Engineer: The target is the MRG domain of chromatin modification-related protein EAF3 from Kluyveromyces lactis.

Target sequence: SHPKIHIKVPISLRSVLVDDWENVTKDRKLVQLPSERPIEHILSQFYADTSNSTSSVVEQAQLSEFLQGIKLYFNLSLGKLLLYRLERIQYAELLKAHSEKQYTEIYGIIHLLRLVTLLPEMMESSNVDDQTAKILVKQCDILLEWIAINIARKNFPVDPYINTSSQYEGVAL

Starting minibinder: MKKYTREEVLEFIRIFGLRQVARIVVGDDDGEFTDEEAEELLEDFLEDPEKVEEFFRRWREED

Computed backbone of the complex, before any changes:
Amino acid sequence: SHPKIHIKVPISLRSVLVDDWENVTKDRKLVQLPSERPIEHILSQFYADTSNSTSSVVEQAQLSEFLQGIKLYFNLSLGKLLLYRLERIQYAELLKAHSEKQYTEIYGIIHLLRLVTLLPEMMESSNVDDQTAKILVKQCDILLEWIAINIARKNFPVDPYINTSSQYEGVAL
Amino acid sequence: MKKYTREEVLEFIRIFGLRQVARIVVGDDDGEFTDEEAEELLEDFLEDPEKVEEFFRRWREED
């Protein structure tokens, strides 16, 4: 049988993700971008917070590899997998305006959360071995819990959702 | 209370993972589905607005 890949999303983040879906699809709002706290900065802070002098060199290298993988997957999957219909014009405009930047330098916590919740689907499609899958799931669980704590403590600037104009909606929808 | 259109729910399913949503809806955490099998399983779910609304309410409140 195939290994079960199940990432545990904390309840507070589940609410964030459903609110995000409603904001974009029902309320026709967009997250203001570029983010005041891009994914690059979020993951760097996570690394700083979770590595310490008692971690082995191997554990620190594994954490670094995990975070580089997250960035790679985000940059590769954003345009194909992580955007609602309303967001596609915004994506195209940002690509033109910020052509020298990686998407992890433009997008923030909301889009990172979409990636992490979709990772089980991506890993099931990619023939990841059982041991690698277990390591990734554990690291994702740790990352998600850290994010939930930092959102609860208001340690991240929150990018607002902005109403779209009727001109934008007419082209995007 | 919110009413969700079919299109809105389909966007949710795509972003959150077709097979992951199907597993939750049918109550089989170990289910293995092709994309077509998952879509078929979800059609009855999508046609029942009360089940869709209950799913989202539980998603916000339950582990």
């Amino acid at each position: 049988s195939h290994p079960k890949i199940h990432i545990k999303v904390p309840i507070s983040l589940r609410s964030v993700l459903v609110d995000d879906w409603e904001n974009v699809t029902k309320d026709r709002k967009l997250v203001q971008l570029p983010s005041e706290r891009p994914i690059e900065h979020i993951l760097s802070q996570f690394y700083a917070d979770t590595s310490n002098s008692t971690s082995s060199v191997v554990e620190q290298a594994q954490l670094s590899e995990f975070l580089q993988g997250i960035k790679l997957y985000f940059n590769l999957s954003l345009g194909k997998l992580l955007l609602y219909r309303l967001e596609r014009i915004q994506y195209a405009e940002l690509l033109k305006a910020h052509s020298e930047k990686q998407y992890t330098e433009i997008y923030g916590i909301i889009h990172l959360l979409r990636l992490v919740t979709l990772l089980p689907e991506m890993m099931e499609s990619s023939n990841v071995d059982d041991q690698t899958a277990k390591i990734l799931v554990k690291q994702c669980d740790i990352l998600l819990e850290w994010i939930a704590i930092n959102i609860a403590r208001k340690n991240f600037p929150v990018d607002p959702y902005i109403n779209t104009s009727s001109q934008y909606e007419g082209v995007a929808l | 209370m919110k009413k969700y259109t079919r299109e809105e729910v389909l966007e949710f399913i795509r972003i959150f993972g077709l097979r992951q949503v199907a597993r939750i809806v049918v109550g089989d955490d170990d289910g293995e589905f092709t994309d077509e099998e998952a879509e078929e399983l979800l059609e009855d779910f999508l046609e029942d607005p009360e089940k869709v609304e209950e799913f989202f309410r539980r998603w916000r409140e339950e582990d």

Analyst: Every structure and change in binding described here is predicted, not measured.

Engineer: In the binder's first helix, Glu8 touches target Trp21 and pairs with Lys26, while Ile15 rests against target Leu82, Leu83, Tyr84 and Arg114. Does E8Q+I15N make the binder less effective?

Analyst: No, it is predicted to be about equally effective, so the start remains the running best. Gln8 trades the salt bridge for a hydrogen bond to target Thr25's backbone, and Asn15 loses both leucines. A gain and a loss may cancel.

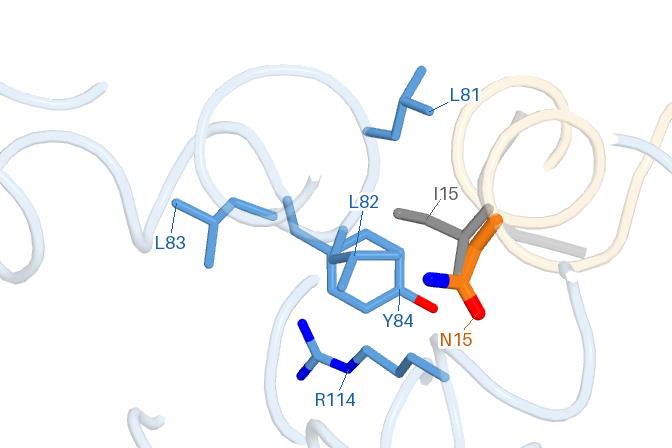
I15N beside target Leu82, Leu83, Tyr84 and Arg114, with the old side chain gray, the new orange and target residues blue. In every panel, a dashed line is a polar contact in that particular model; some don't hold up in repeat predictions, and the text doesn't count them.

Engineer: Binder Arg19, in the second helix, forms salt bridges with target Glu121 and Glu124. Is binding better with E8Q+R19K?

Analyst: Yes, predicted binding is better, and both mutations carry forward. Gln8 again bonds to target Thr25, while Lys19 keeps its backbone bond to Glu121 and the bridge to Glu124. Either mutation could be responsible.

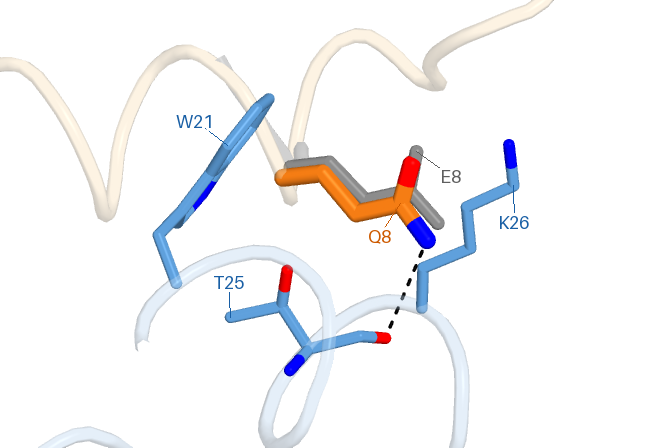
E8Q beside target Trp21, Thr25 and Lys26.

Engineer: Binder Gln8 now touches target Trp21 and Thr25, and the binder's loop residue Gly17 grazes Leu118 and Glu121. How does Q8L+G17Y fare against the running best?

Analyst: Far worse, by prediction. Leu8 cannot make the Thr25 hydrogen bond. Tyr17 presses against target Leu118 and Glu121, and binder Leu18 loses its backbone bond to Glu121. A bulky ring may distort a turn that suits glycine.

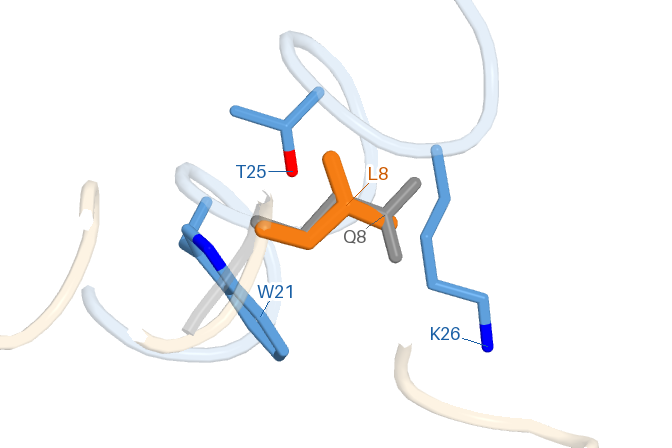
Q8L beside target Trp21, Thr25 and Lys26.

Engineer: Binder Val9, in the first helix, scarcely reaches target Trp21. Is binding preserved, improved or reduced following V9M?

Analyst: Improved in the prediction, so it is kept. Met9 lies against Trp21, probably because its longer, flexible nonpolar chain spans a gap that valine leaves.

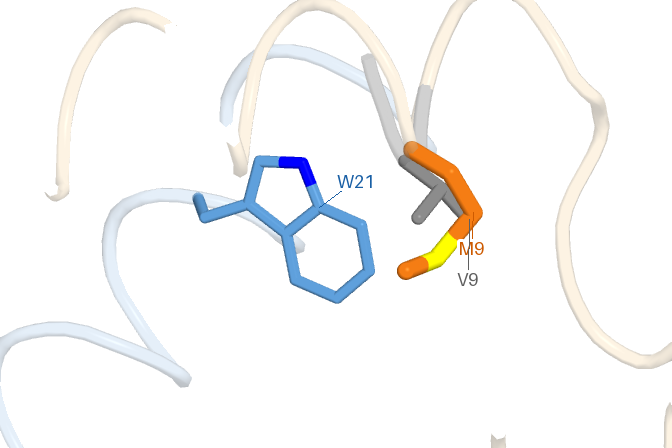
V9M beside target Trp21.

Engineer: Binder Lys3, in the opening loop, brushes target Glu22 and Lys26, and Gln8 bonds to Thr25. True or false: K3D+Q8D binds less tightly than the running best.

Analyst: True, it is expected to bind less tightly. Asp3 gains a backbone bond to target Lys26, but Asp8 loses Thr25 and Lys26, and binder Tyr4 loses its Trp21 packing and Glu22 bond. Aspartate may be too short at position 8.

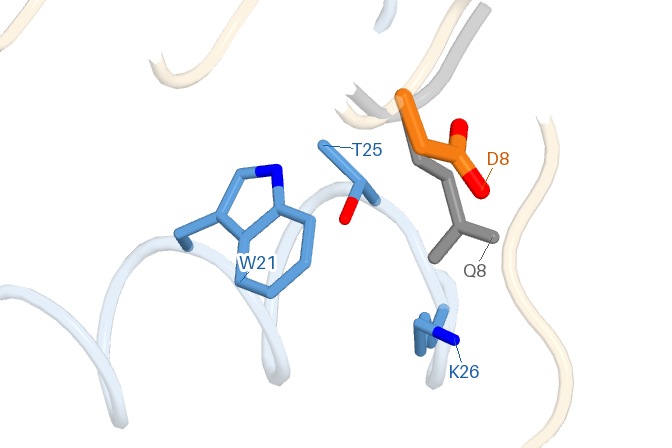
Q8D beside target Trp21, Thr25 and Lys26.

Engineer: Binder Glu11 touches target Tyr84 and bonds to Arg85's backbone, while Leu18's backbone bonds to target Glu121. Does E11A+L18T make the binder less effective?

Analyst: No, modelled binding is about equal, and the running best stands. Ala11 still touches Tyr84, suggesting the Arg85 bond is dispensable. Thr18 keeps the backbone bond, which needs no leucine side chain.

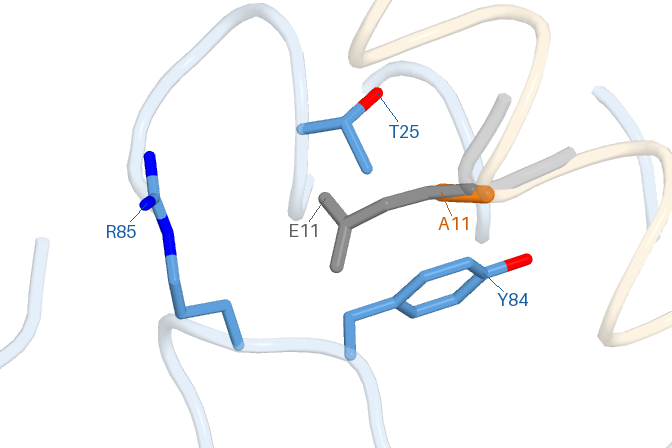
E11A beside target Thr25, Tyr84 and Arg85.

Engineer: Binder Phe56, in the fourth helix, covers target Val18 and Trp21, and Gln8 meets Trp21, Thr25 and Lys26. Is binding better with Q8K+F56I?

Analyst: No, it is predicted to be worse. Ile56 keeps both partners, whereas Lys8 loses the Thr25 hydrogen bond and Lys26 contact. A positive charge near target Lys26 may be unfavorable, though neither mutation is isolated.

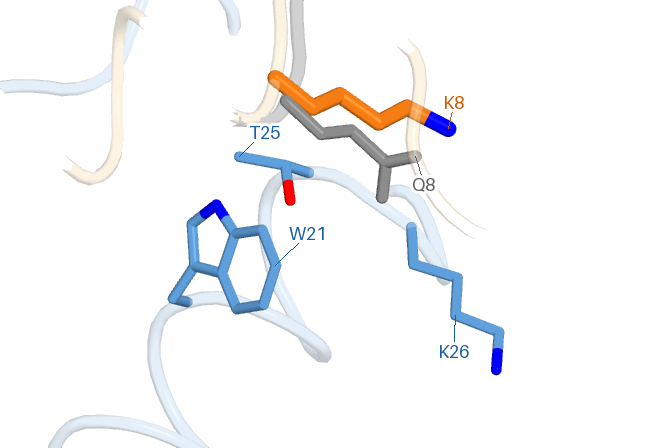
Q8K beside target Trp21, Thr25 and Lys26.

Engineer: Binder Arg14 bonds to target Leu83's backbone and sits near the similarly charged Arg88. How does R14M compare with the running best?

Analyst: Its computed binding is about equal, so it is not kept. Met14 only skims target Leu83 and Leu118. Relief from repulsion may offset the lost bond.

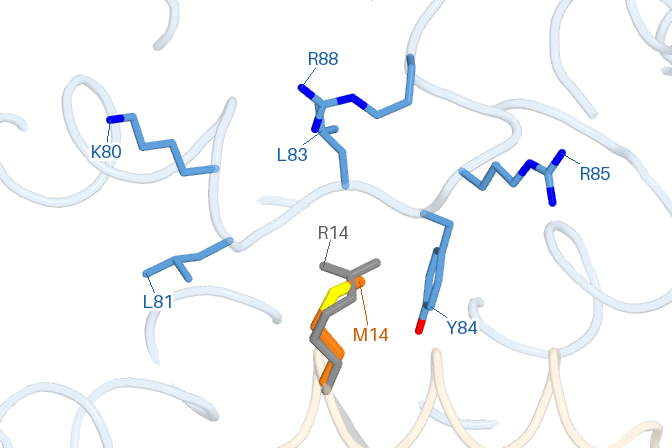
Binder R14M beside target Leu83, Tyr84, Arg85 and Arg88.

Engineer: The binder's loop residue Tyr4 leans on target Trp21 and bonds to Glu22, while Gly17 sits by Leu118 and Glu121. Is binding preserved, improved or reduced following Y4P+G17I?

Analyst: Greatly reduced, by prediction. No reliable bound arrangement emerges, so contacts cannot explain it. Proline removes the aromatic ring and hydroxyl, and branched isoleucine may strain the glycine turn.

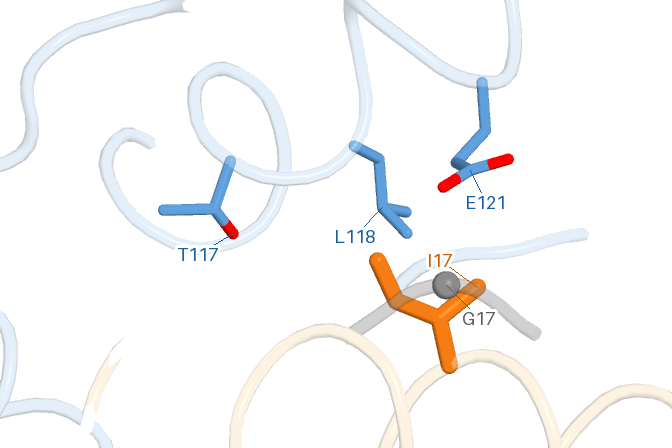
G17I beside target Thr117, Leu118 and Glu121.

Engineer: Binder Tyr4 and Phe12 both contact target Trp21. True or false: Y4I+F12I binds less tightly.

Analyst: True, far less tightly in the prediction. Both isoleucines still touch Trp21, but binder Gln8 loses its bonds to Trp21 and Thr25. One or both aromatic rings probably help seat the first helix.

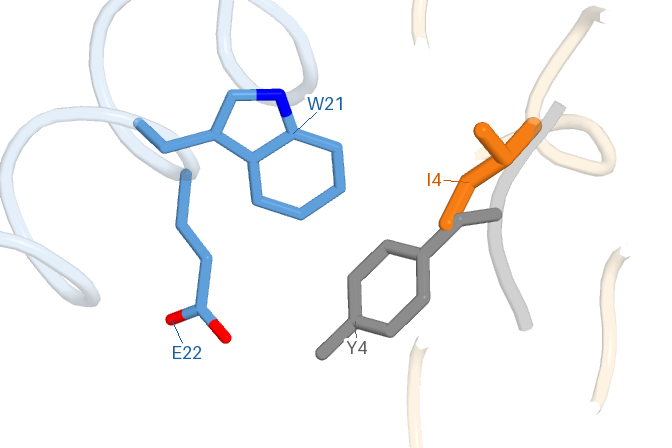
Y4I beside target Trp21 and Glu22.

Engineer: Binder Ile24 and Glu47, in the second and third helices, make no lasting target contact. Does I24F+E47D make the binder less effective?

Analyst: No, it is predicted to be more effective, and both carry forward. Phe24 only brushes target Arg14, Asp47 stays uninvolved, and binder Gln20 gains a backbone bond to Glu121. These contacts explain little; the binder's internal packing may change.

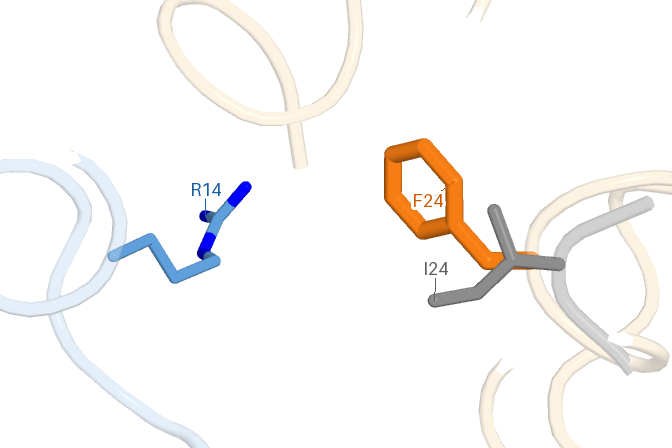
I24F beside target Arg14.

Engineer: Binder Phe56 still rests on target Val18 and Trp21. Is binding better with F56V?

Analyst: Yes, slightly better as modelled, making this the running best. Val56 keeps only Trp21, while binder Arg60 gains a hydrogen bond to target Ser15. The smaller side chain may let the fourth helix settle differently.

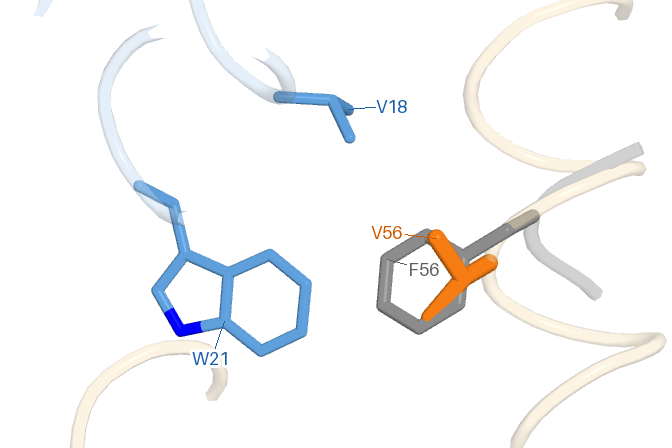
F56V beside target Val18 and Trp21.

Engineer: Binder Lys19 lies against target Glu121 and bonds to it through its backbone. How does K19P fare?

Analyst: Slightly worse, by prediction. Binder positions 18, 19 and 20 all lose their backbone bonds to Glu121. Proline lacks an amide hydrogen, which likely disrupts how this helix end holds the carboxylate.

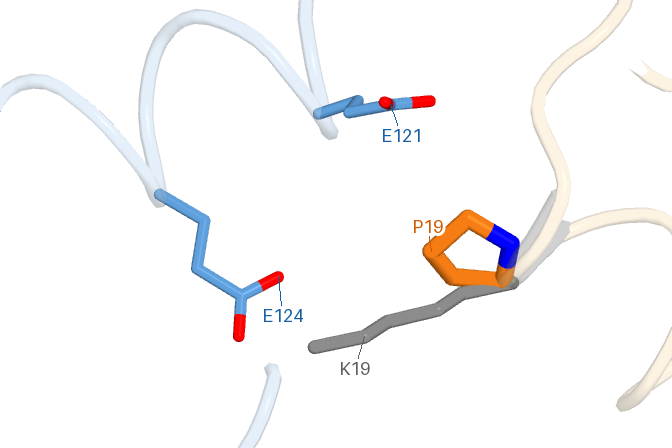
K19P beside target Glu121 and Glu124.

Engineer: Binder Trp59, in the fourth helix, makes a backbone bond to target Arg14. Is binding preserved, improved or reduced following W59M?

Analyst: Predicted binding is preserved, and Trp59 stays. Met59 keeps that bond and touches target Arg14 and Val18, so the large ring seems unnecessary.

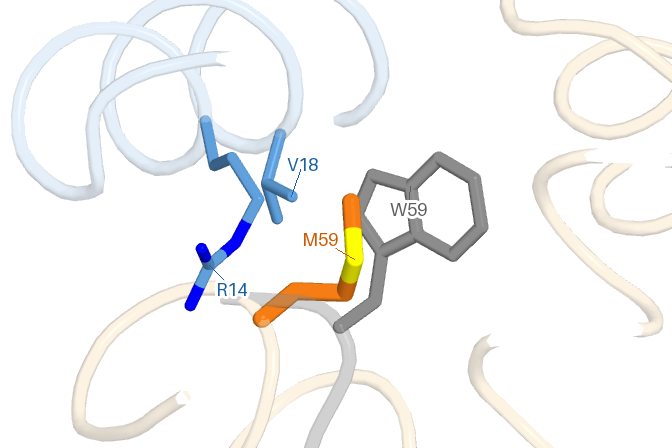
W59M beside target Arg14 and Val18.

Engineer: Binder Gln8 touches target Trp21 and Lys26 and bonds to Thr25. True or false: Q8H binds less tightly.

Analyst: False; computed binding is roughly equal, and Gln8 stays. His8 contacts all three without the Thr25 hydrogen bond, suggesting that bond is not essential.

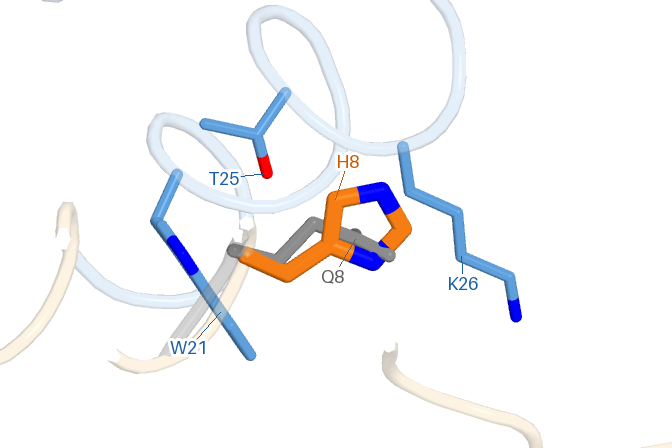
Q8H beside target Trp21, Thr25 and Lys26.

Engineer: With binder Gln8 on that same patch and Lys19 against target Glu121, does Q8Y+K19Y make the binder less effective?

Analyst: No, it is expected to be about as effective, and neither is kept. Both tyrosines preserve the packing and backbone bonds, so these sites apparently have room for rings.

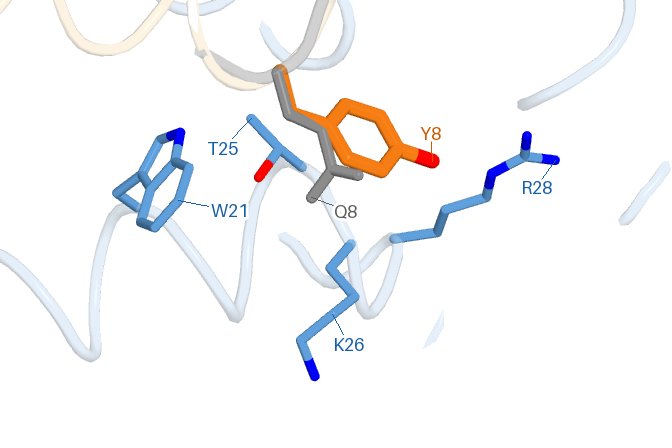
Q8Y beside target Trp21, Thr25, Lys26 and Arg28.

Engineer: Binder Ile15 sits against target Leu82, Leu83, Tyr84 and Arg114, while Gln20 touches Pro120 and bonds to Thr117 and Glu121. Is binding better with I15N+Q20S?

Analyst: No, it is predicted to be worse. Asn15 bonds to Tyr84 but loses the leucines, and Ser20 hardly reaches Glu121. Since I15N is tolerated alongside E8Q, shortening Gln20 may be the cost, though the backgrounds differ.

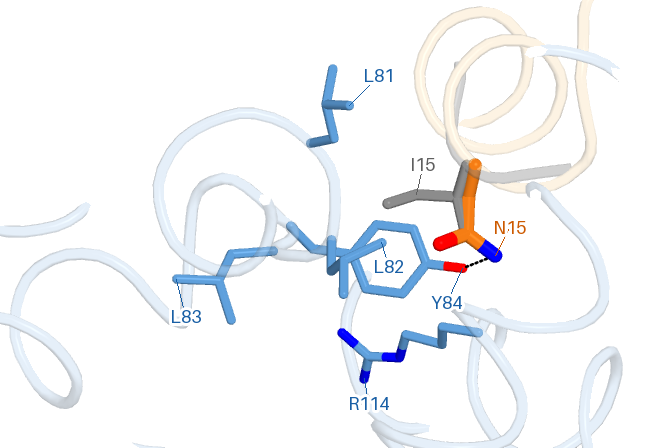
I15N beside target Leu82, Leu83, Tyr84 and Arg114.

Engineer: Binder Gln8 bonds to target Thr25, and Glu11 contacts Thr25, Tyr84 and Arg85. How does Q8E+E11D fare against the running best?

Analyst: About equally in the prediction, so neither is kept. Glu8 restores the salt bridge to target Lys26, while the shorter Asp11 retains only Tyr84. The bridge may compensate for the lost bonds.

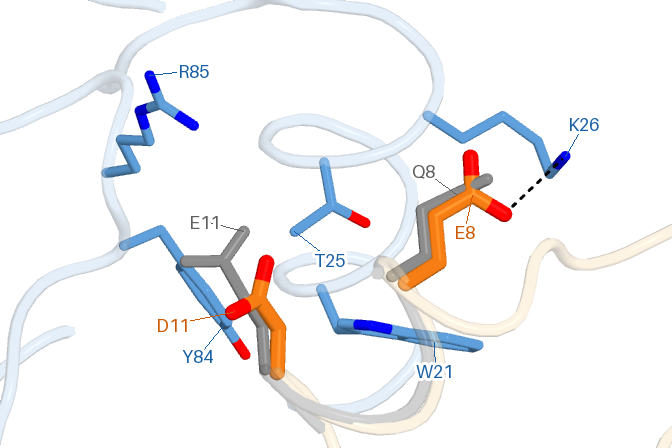
Q8E+E11D beside target Trp21, Thr25, Lys26, Tyr84 and Arg85.

Engineer: Which design ranks best overall?

Analyst: The one carrying E8Q+V9M+R19K+I24F+E47D+F56V. It is predicted to bind far better than the start, with a confidently modelled interface.

Its sequence: MKKYTREQMLEFIRIFGLKQVARFVVGDDDGEFTDEEAEELLEDFLDDPEKVEEFVRRWREED

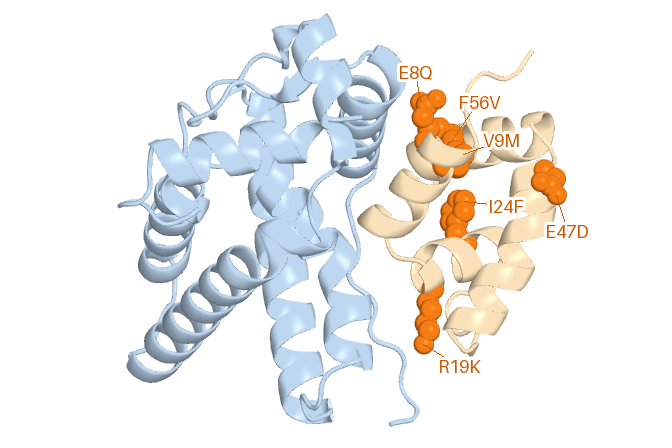
The whole final complex, with the target pale blue, the binder pale orange and side chains that differ from the start as orange spheres.

Engineer: What does this target want from a binder?

Analyst: The predictions favor surrounding target Trp21 with aromatic or nonpolar side chains: binder Tyr4 and Phe12, a long Met9, and position 56, where valine slightly outranks phenylalanine. Binder position 8 accepts glutamine or histidine and, in paired mutations, tyrosine or glutamate. Binder Ile15 covers the patch around target Tyr84, and Arg60 pairs with target Asp19 and Glu22, though neither contribution is isolated.

They also favor binder positions 18 to 20 offering backbone bonds to target Glu121, with glycine at 17 and glutamine at 20. Binder positions 11, 14 and 59 appear more forgiving, and the Phe24 and Asp47 pair helps despite little direct contact.

They argue against proline at binder position 19 and, on the evidence of paired mutations only, against bulk at 17, losing the rings at 4 and 12, aspartate or lysine at 8, and combining Asn15 with Ser20.